# Substitutions in a minibinder against Cas2

The target is the CRISPR-associated endoribonuclease Cas2 from Chloroflexota.

Target sequence: MPYVVVAYDIPDDGRRLRVARALWGMIDRVQKSVFEGELEDPHLERLEERIRRLVRAGEDQVRIYLLCAACRRRIRSIGRSIPMEDPEVWIV

Starting binder sequence: MSIMDFFLNVLDEIEDAETEDEADSILARHVAEYFRENGPSEEPVRLAARYKAFWLAIQRREQ

Structure prediction before any mutation:
């Protein structure tokens, strides 16, 4: 099963929240604008299609990284994680 | 239907909701459809509540 990392830089609040909404239930938020987790190929394809419809090509940037199992096990984390139980903290 | 399919199907429809009542109706219908196919569980209800929170946050910023 692919491990996916999605990072975005979207200035508009409305578009940014719509991208976060599309990611929230599928993979885990690990930073304000970075999500990661396991995602099956058909669901990744649907997610990518939706993100393409949501972003404005001249202003927005979204990067999607696909990690193999070996690379996934080598991910290093430094510092505090964002709490996920408080929607006001992570939505903004 | 998988929980991920439920998730994506809600995303496709919730964008069109213009009122809180419409959003509530969409979420309730999708949860009921999920229960009909898979039996009752807490997961679609919890996800629907999160979608409602997102819908409210987006409305506030786009008003």
């Amino acid at each position: 099963m692919p491990y996916v990392v999605v990072a975005y830089d979207i200035p508009d609040d409305g578009r940014r929240l719509r991208v976060a909404r599309a990611l929230w239930g599928m993979i885990d938020r690990v930073q304000k604008s970075v999500f990661e987790g396991e995602l099956e190929d058909p669901h990744l394809e649907r997610l990518e299609e939706r993100i393409r419809r949501l972003v404005r090509a001249g202003e927005d940037q979204v990067r999607i990284y696909l990690l193999c199992a070996a690379c996934r096990r080598r991910i290093r984390s430094i510092g505090r994680s964002i709490p996920m139980e408080d929607p006001e903290v992570w939505i903004v | 239907m998988s929980i991920m399919d439920f998730f994506l199907n809600v995303l496709d429809e919730i964008e069109d909701a213009e009122t809180e009542d419409e959003a509530d109706s969409i979420l309730a219908r999708h949860v009921a459809e999920y229960f009909r196919e898979n039996g009752p569980s807490e997961e679609p209800v919890r996800l629907a509540a999160r979608y409602k929170a997102f819908w409210l946050a987006i409305q506030r910023r786009e008003q």

All structures and binding outcomes described here are computed predictions, not measurements.

## Step 1: F54->Q

F54->Q, in the binder's third helix, is inferior by the score to the starting design. The phenylalanine rests against target A20, R21 and W24, while the glutamine variant cannot be placed on the target with confidence. A flat, nonpolar ring probably suits this patch better than a polar amide. The starting design remains the parent sequence, the best so far and the basis for the next substitution.

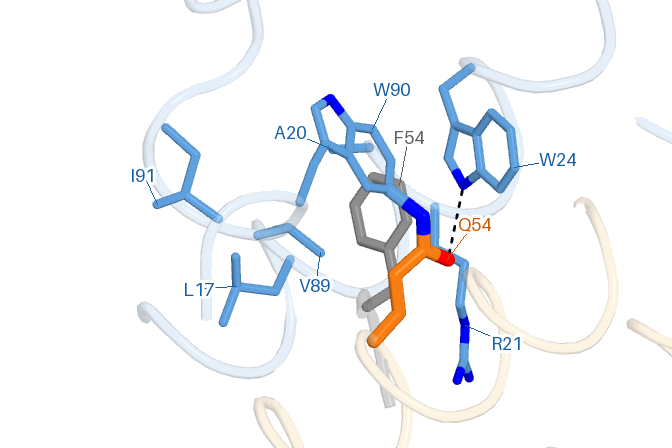
Binder F54->Q near target A20, R21 and W24, with the old side chain in gray, the new one in orange and target residues in blue. Here and below, any dashes link polar atoms that lie close in one sampled model; a bond that most other predictions lack is treated as absent in the text.

## Step 2: M4->I

M4->I, early in the binder's first helix, leaves the score about level. Methionine touches target M26, L39 and H43. The shorter, branched isoleucine keeps M26 and H43 but misses L39, and binder F7 loses its contact with target M26. These losses appear to cost little, and the parent sequence keeps M4.

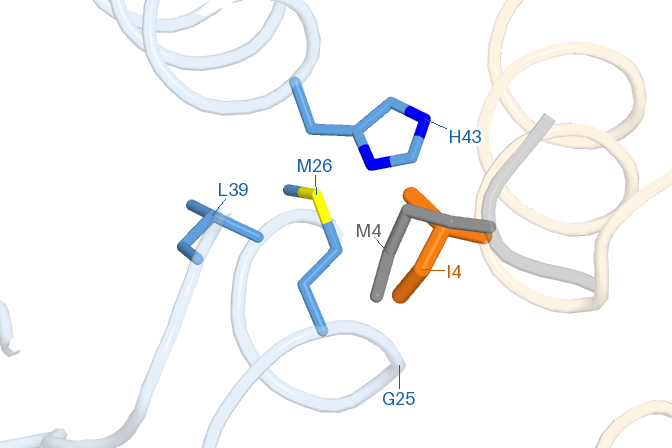
Binder M4->I beside target M26, L39 and H43.

## Step 3: F7->M

For F7->M, in the first helix, the predicted effect is strongly positive. Phenylalanine lies against target W24, G25 and M26, whereas methionine meets only G25 and M26. The contacts alone do not explain the gain, though a flexible chain may fit this target loop more comfortably than a rigid ring. M7 joins the parent sequence.

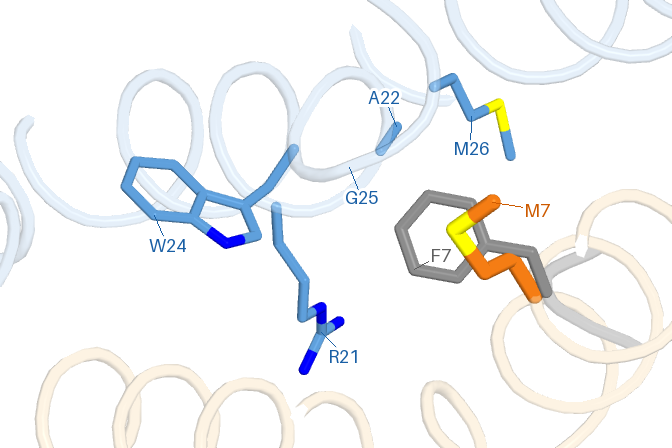
Binder F7->M with target W24, G25 and M26.

## Step 4: L47->I

The predicted effect of L47->I, in the binder's third helix, is roughly neutral. Leucine only grazes target G25, while isoleucine settles against target W24. Near the target's C-terminus, binder R50 gains W90 and binder R61 gains I91, but binder F54 loses I91. The reshuffling brings no clear benefit, so L47 stays.

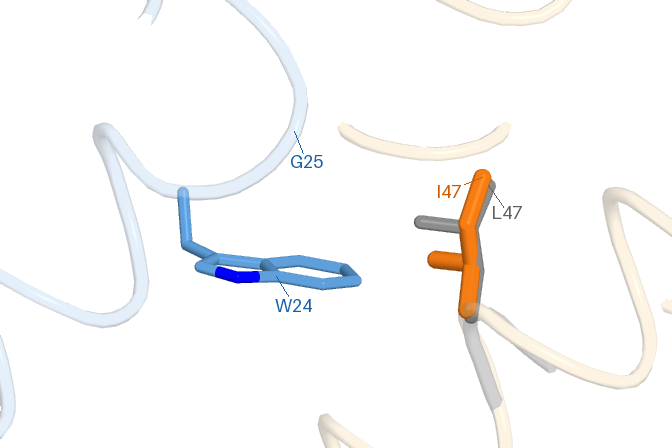
Binder L47->I next to target W24 and G25.

## Step 5: I58->V

I58->V, in the third helix, is far inferior by the score. Isoleucine sits against target L17 and R18, and the valine variant yields no reliable bound arrangement to compare with it. Valine keeps the branch near the backbone but is a carbon shorter, which suggests that reaching this target helix matters. I58 is retained.

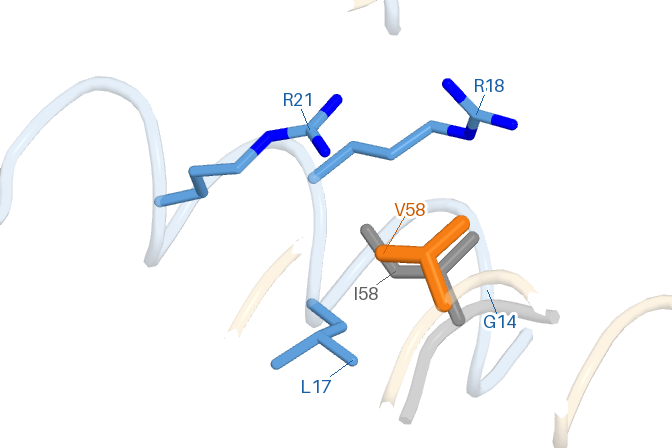
Binder I58->V near target L17, R18 and R21.

## Step 6: I58->L

At the same position, I58->L has a negative predicted effect. Leucine keeps the contacts with target L17 and R18 and adds G14, so lost contacts are not the explanation. It has the same volume as isoleucine but branches farther out. Together with valine, this suggests that the site favors both isoleucine's size and its shape. The parent sequence is unchanged.

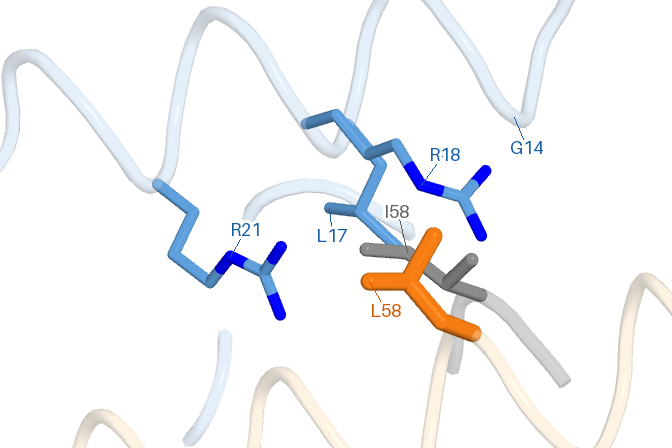
Binder I58->L with target G14, L17 and R18.

## Step 7: R50->K

R50->K, in the binder's third helix, scores about the same as the parent sequence. Arginine leans on target W24 and forms a salt bridge, a pairing of opposite charges, with target E88. Lysine keeps W24 and trades the bridge for contact with target P87 and a hydrogen bond to the backbone of target E85.

Binder A53 and F54 also gain target P87, binder R60 pairs with target E88, and F54 loses target I91. These exchanges along the target's tail seem to count for little overall, and binder R50 stays.

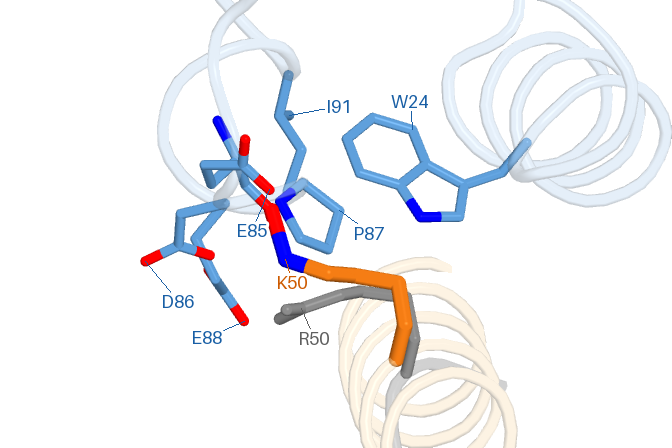
Binder R50->K among target W24, E85, P87 and E88.

## Step 8: A57->L

A57->L, in the third helix, makes little difference to the score. Alanine lies at the edge of contact with target L17 and I91. The larger leucine engages I91, while binder R61 loses its contact with target L17, so the gain and loss may offset each other. The substitution is not carried forward.

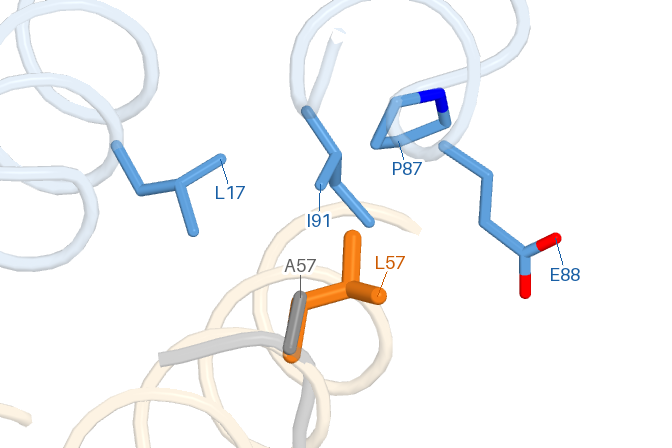
Binder A57->L near target L17 and I91.

## Step 9: I14->D

The predicted effect of I14->D, in the first helix, is negative. Isoleucine hardly reaches target R21, whereas aspartate forms a salt bridge with it. Meanwhile, binder E15 loses its own bridge to R21 and its packing against target R18, and gains a bridge to target R50. Binder F54 also loses target I91.

The new charge may simply compete with its neighbor for a partner, and aspartate is generally less favorable within a helix. The parent sequence keeps I14.

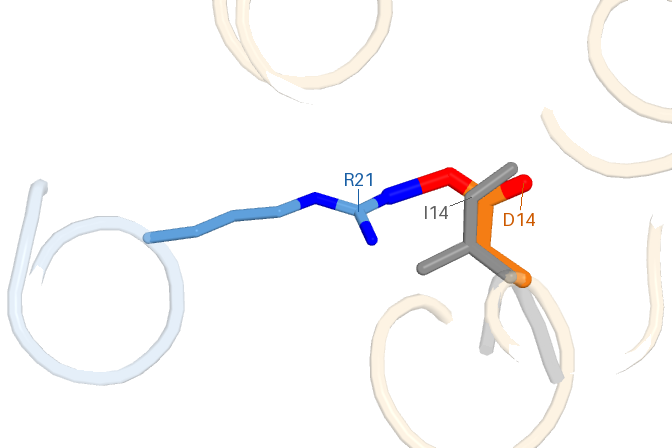
Binder I14->D beside target R21.

## Step 10: N9->Q

With N9->Q, in the first helix, the score is essentially unchanged. Asparagine makes a hydrogen bond to target R46, but the longer glutamine finds no consistent partner, and binder F54 loses target I91. The hydrogen bond seems to contribute little, as often happens where water can take a partner's place. N9 remains.

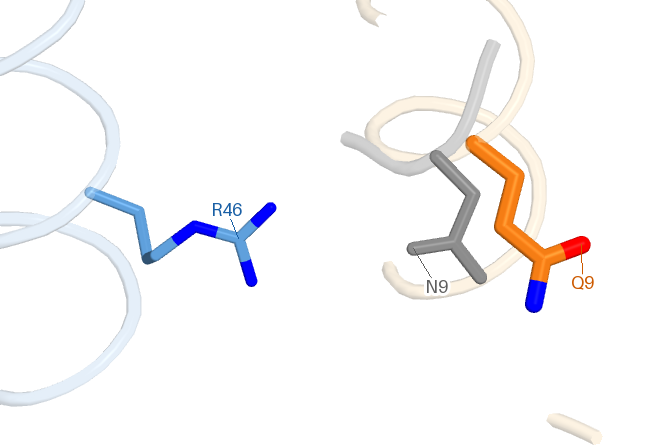
Binder N9->Q with target R46.

## Step 11: E15->D

E15->D, in the first helix, is superior by the score. Both acids lie against target R18 and form salt bridges with target R18 and R21, so the contacts do not distinguish them. One possibility is that the shorter aspartate gives up less freedom of movement when held by the arginines. D15 is carried forward alongside M7.

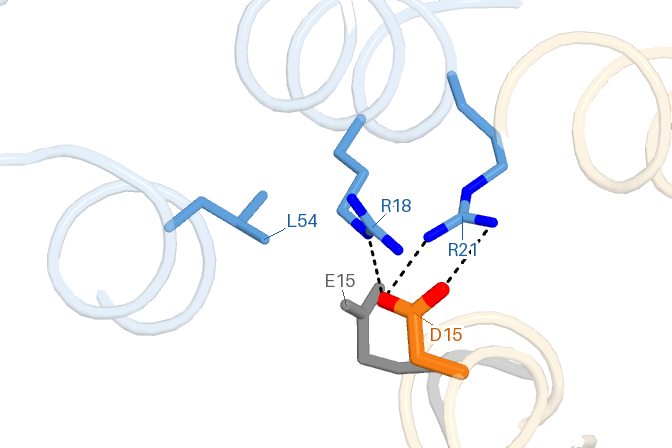
Binder E15->D near target R18 and R21.

## Step 12: Y51->F

Y51->F, in the third helix, is inferior by the score. Either ring rests against target R21, and the contacts offer no clear cause. Only the hydroxyl group is removed, so it may help by providing a polar edge near the charged arginine or the surrounding water. Y51 stays in the parent sequence.

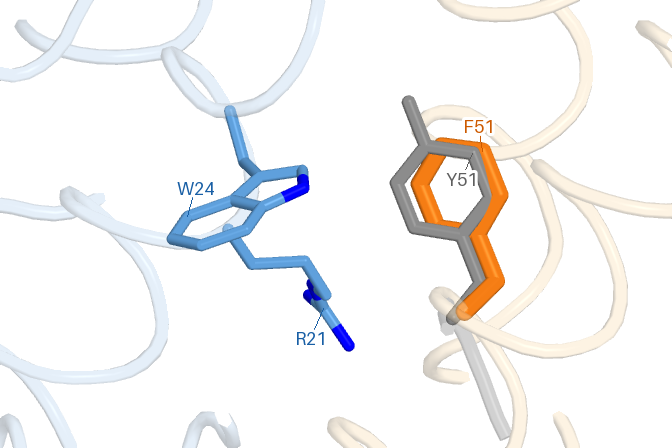
Binder Y51->F beside target R21 and W24.

## Step 13: F54->M

F54->M, in the third helix, has a strongly negative predicted effect. In the current parent sequence, the ring touches target A20, R21, W24, P87 and W90. Methionine loses A20 and P87, and binder L11 no longer lies against target R50.

Since both polar glutamine and nonpolar methionine fall short here, the site probably needs the breadth and rigidity of an aromatic ring. F54 is retained.

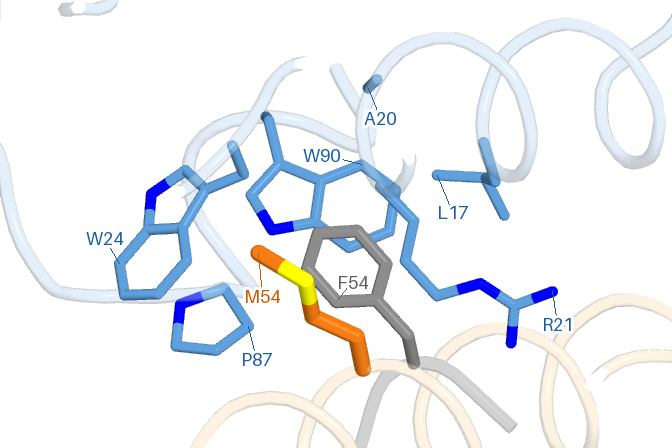
Binder F54->M among target A20, R21, W24, P87 and W90.

## Step 14: D12->Q

D12->Q, in the first helix, is about even with the parent sequence by the score. Aspartate forms salt bridges with target R46 and R50, which neutral glutamine only brushes. Binder L11 also loses its packing against target R50. The bridges may repay little more than the cost of drawing their charges out of water. D12 stays.

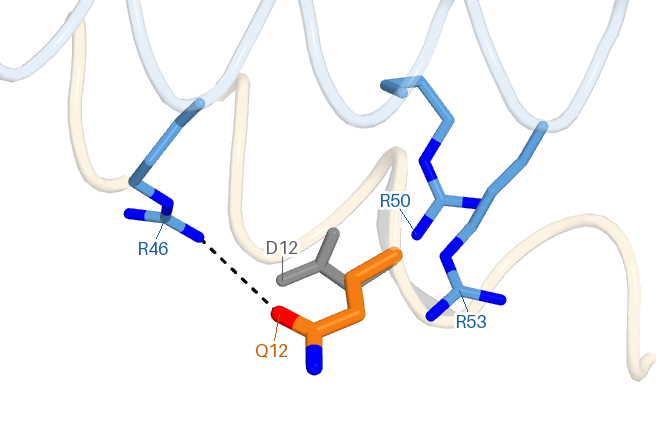
Binder D12->Q with target R46 and R50.

## Step 15: R61->A

For R61->A, near the end of the third helix, the predicted effect is positive. Arginine touches target D13 and V92 and forms a salt bridge with D13. Alanine keeps only a simple contact with D13, and binder D15 loses its packing against target R18.

These losses do not explain the improvement. Perhaps alanine helps by favoring the helix, or by removing a long side chain that is costly to hold still. A61 joins M7 and D15 in the parent sequence.

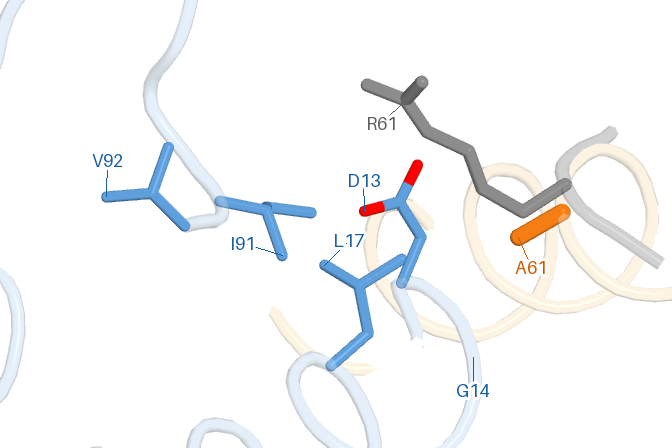
Binder R61->A near target D13, L17 and V92.

## Step 16: D5->S

D5->S, in the first helix, has a roughly neutral predicted effect. Aspartate makes a hydrogen bond to target H43, while the smaller serine has no persistent contact with the target. As at binder position 9, the bond appears dispensable. With no clear gain, the parent sequence keeps D5.

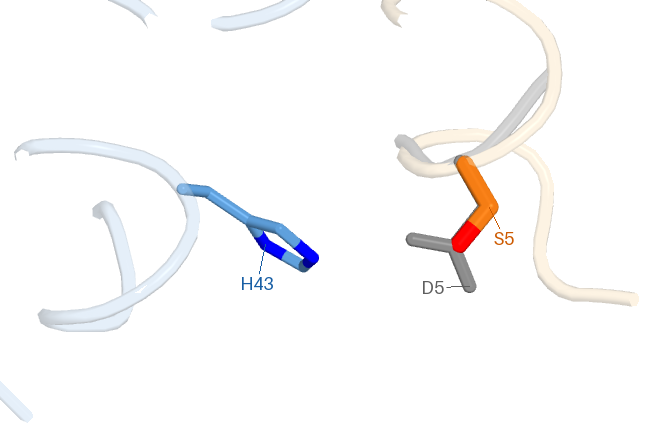
Binder D5->S beside target H43.

## Step 17: A57->E

The score scarcely moves with A57->E, in the third helix. Glutamate extends to lie against target L17 and I91, which alanine only skims, but it forms no salt bridge. Leucine is similarly neutral here, suggesting a tolerant position where extra contact earns little. A57 is kept.

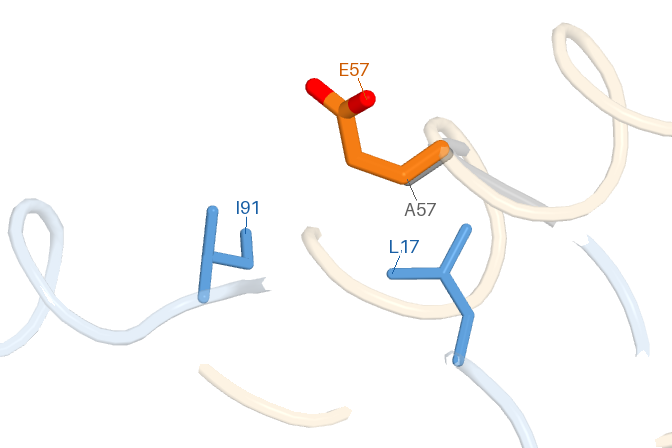
Binder A57->E with target L17 and I91.

## Step 18: M4->K

M4->K, in the first helix, is superior by the score. Lysine preserves methionine's contacts with target M26, L39 and H43, and adds a hydrogen bond to the backbone of target E38 and a salt bridge with target E40. Its long hydrocarbon stem probably stands in for methionine, while its charged tip supplies interactions that neither methionine nor isoleucine offers. K4 is adopted.

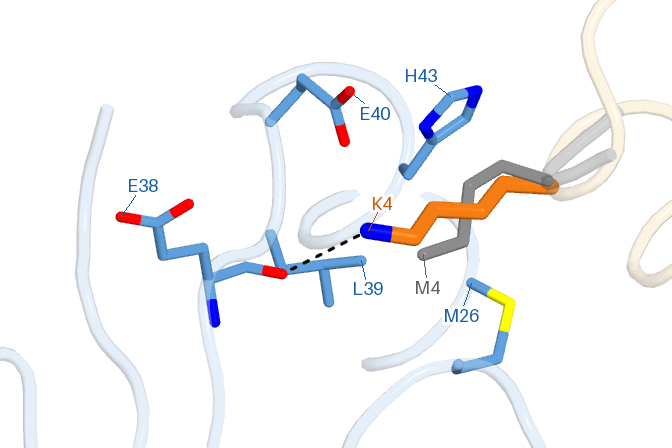
Binder M4->K among target M26, E38, L39, E40 and H43.

## The resulting design and what Cas2 favors

The best design carries M4->K + F7->M + E15->D + R61->A. It is far superior to the starting design by the score, and its interface is predicted with confidence.

Final binder sequence: MSIKDFMLNVLDEIDDAETEDEADSILARHVAEYFRENGPSEEPVRLAARYKAFWLAIQRAEQ

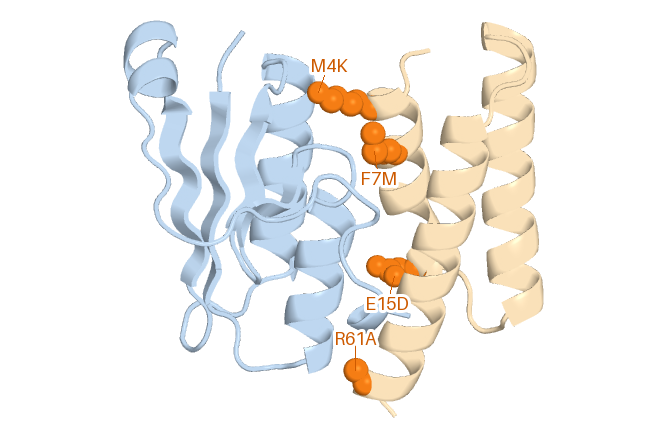
The whole final complex, with the target in pale blue, the binder in pale orange and side chains that differ from the start as orange spheres.

The predictions favor a binder that meets Cas2 with its first and third helices. On the third, they call for phenylalanine at 54 against target A20, R21 and W24, isoleucine at 58 against target L17, R18 and R21, and tyrosine at 51 against target R21.

On the first helix, they favor lysine at 4 reaching target E38 and E40, flexible methionine at 7 beside target G25 and M26, and a short acid at 15 paired with target R18 and R21. Binder L8 and L11 add nonpolar contact and binder E62 pairs with target R18, though these positions are untested.

Binder positions 5, 9, 12, 47, 50 and 57 tolerate the substitutions tried, and alanine is preferred to arginine at 61 despite the lost salt bridge. The predictions argue against replacing the ring at 54 with a flexible chain, shortening or rebranching the side chain at 58, removing the hydroxyl at 51, or placing aspartate at 14. Extra contacts with the target's C-terminal tail bring no clear predicted benefit.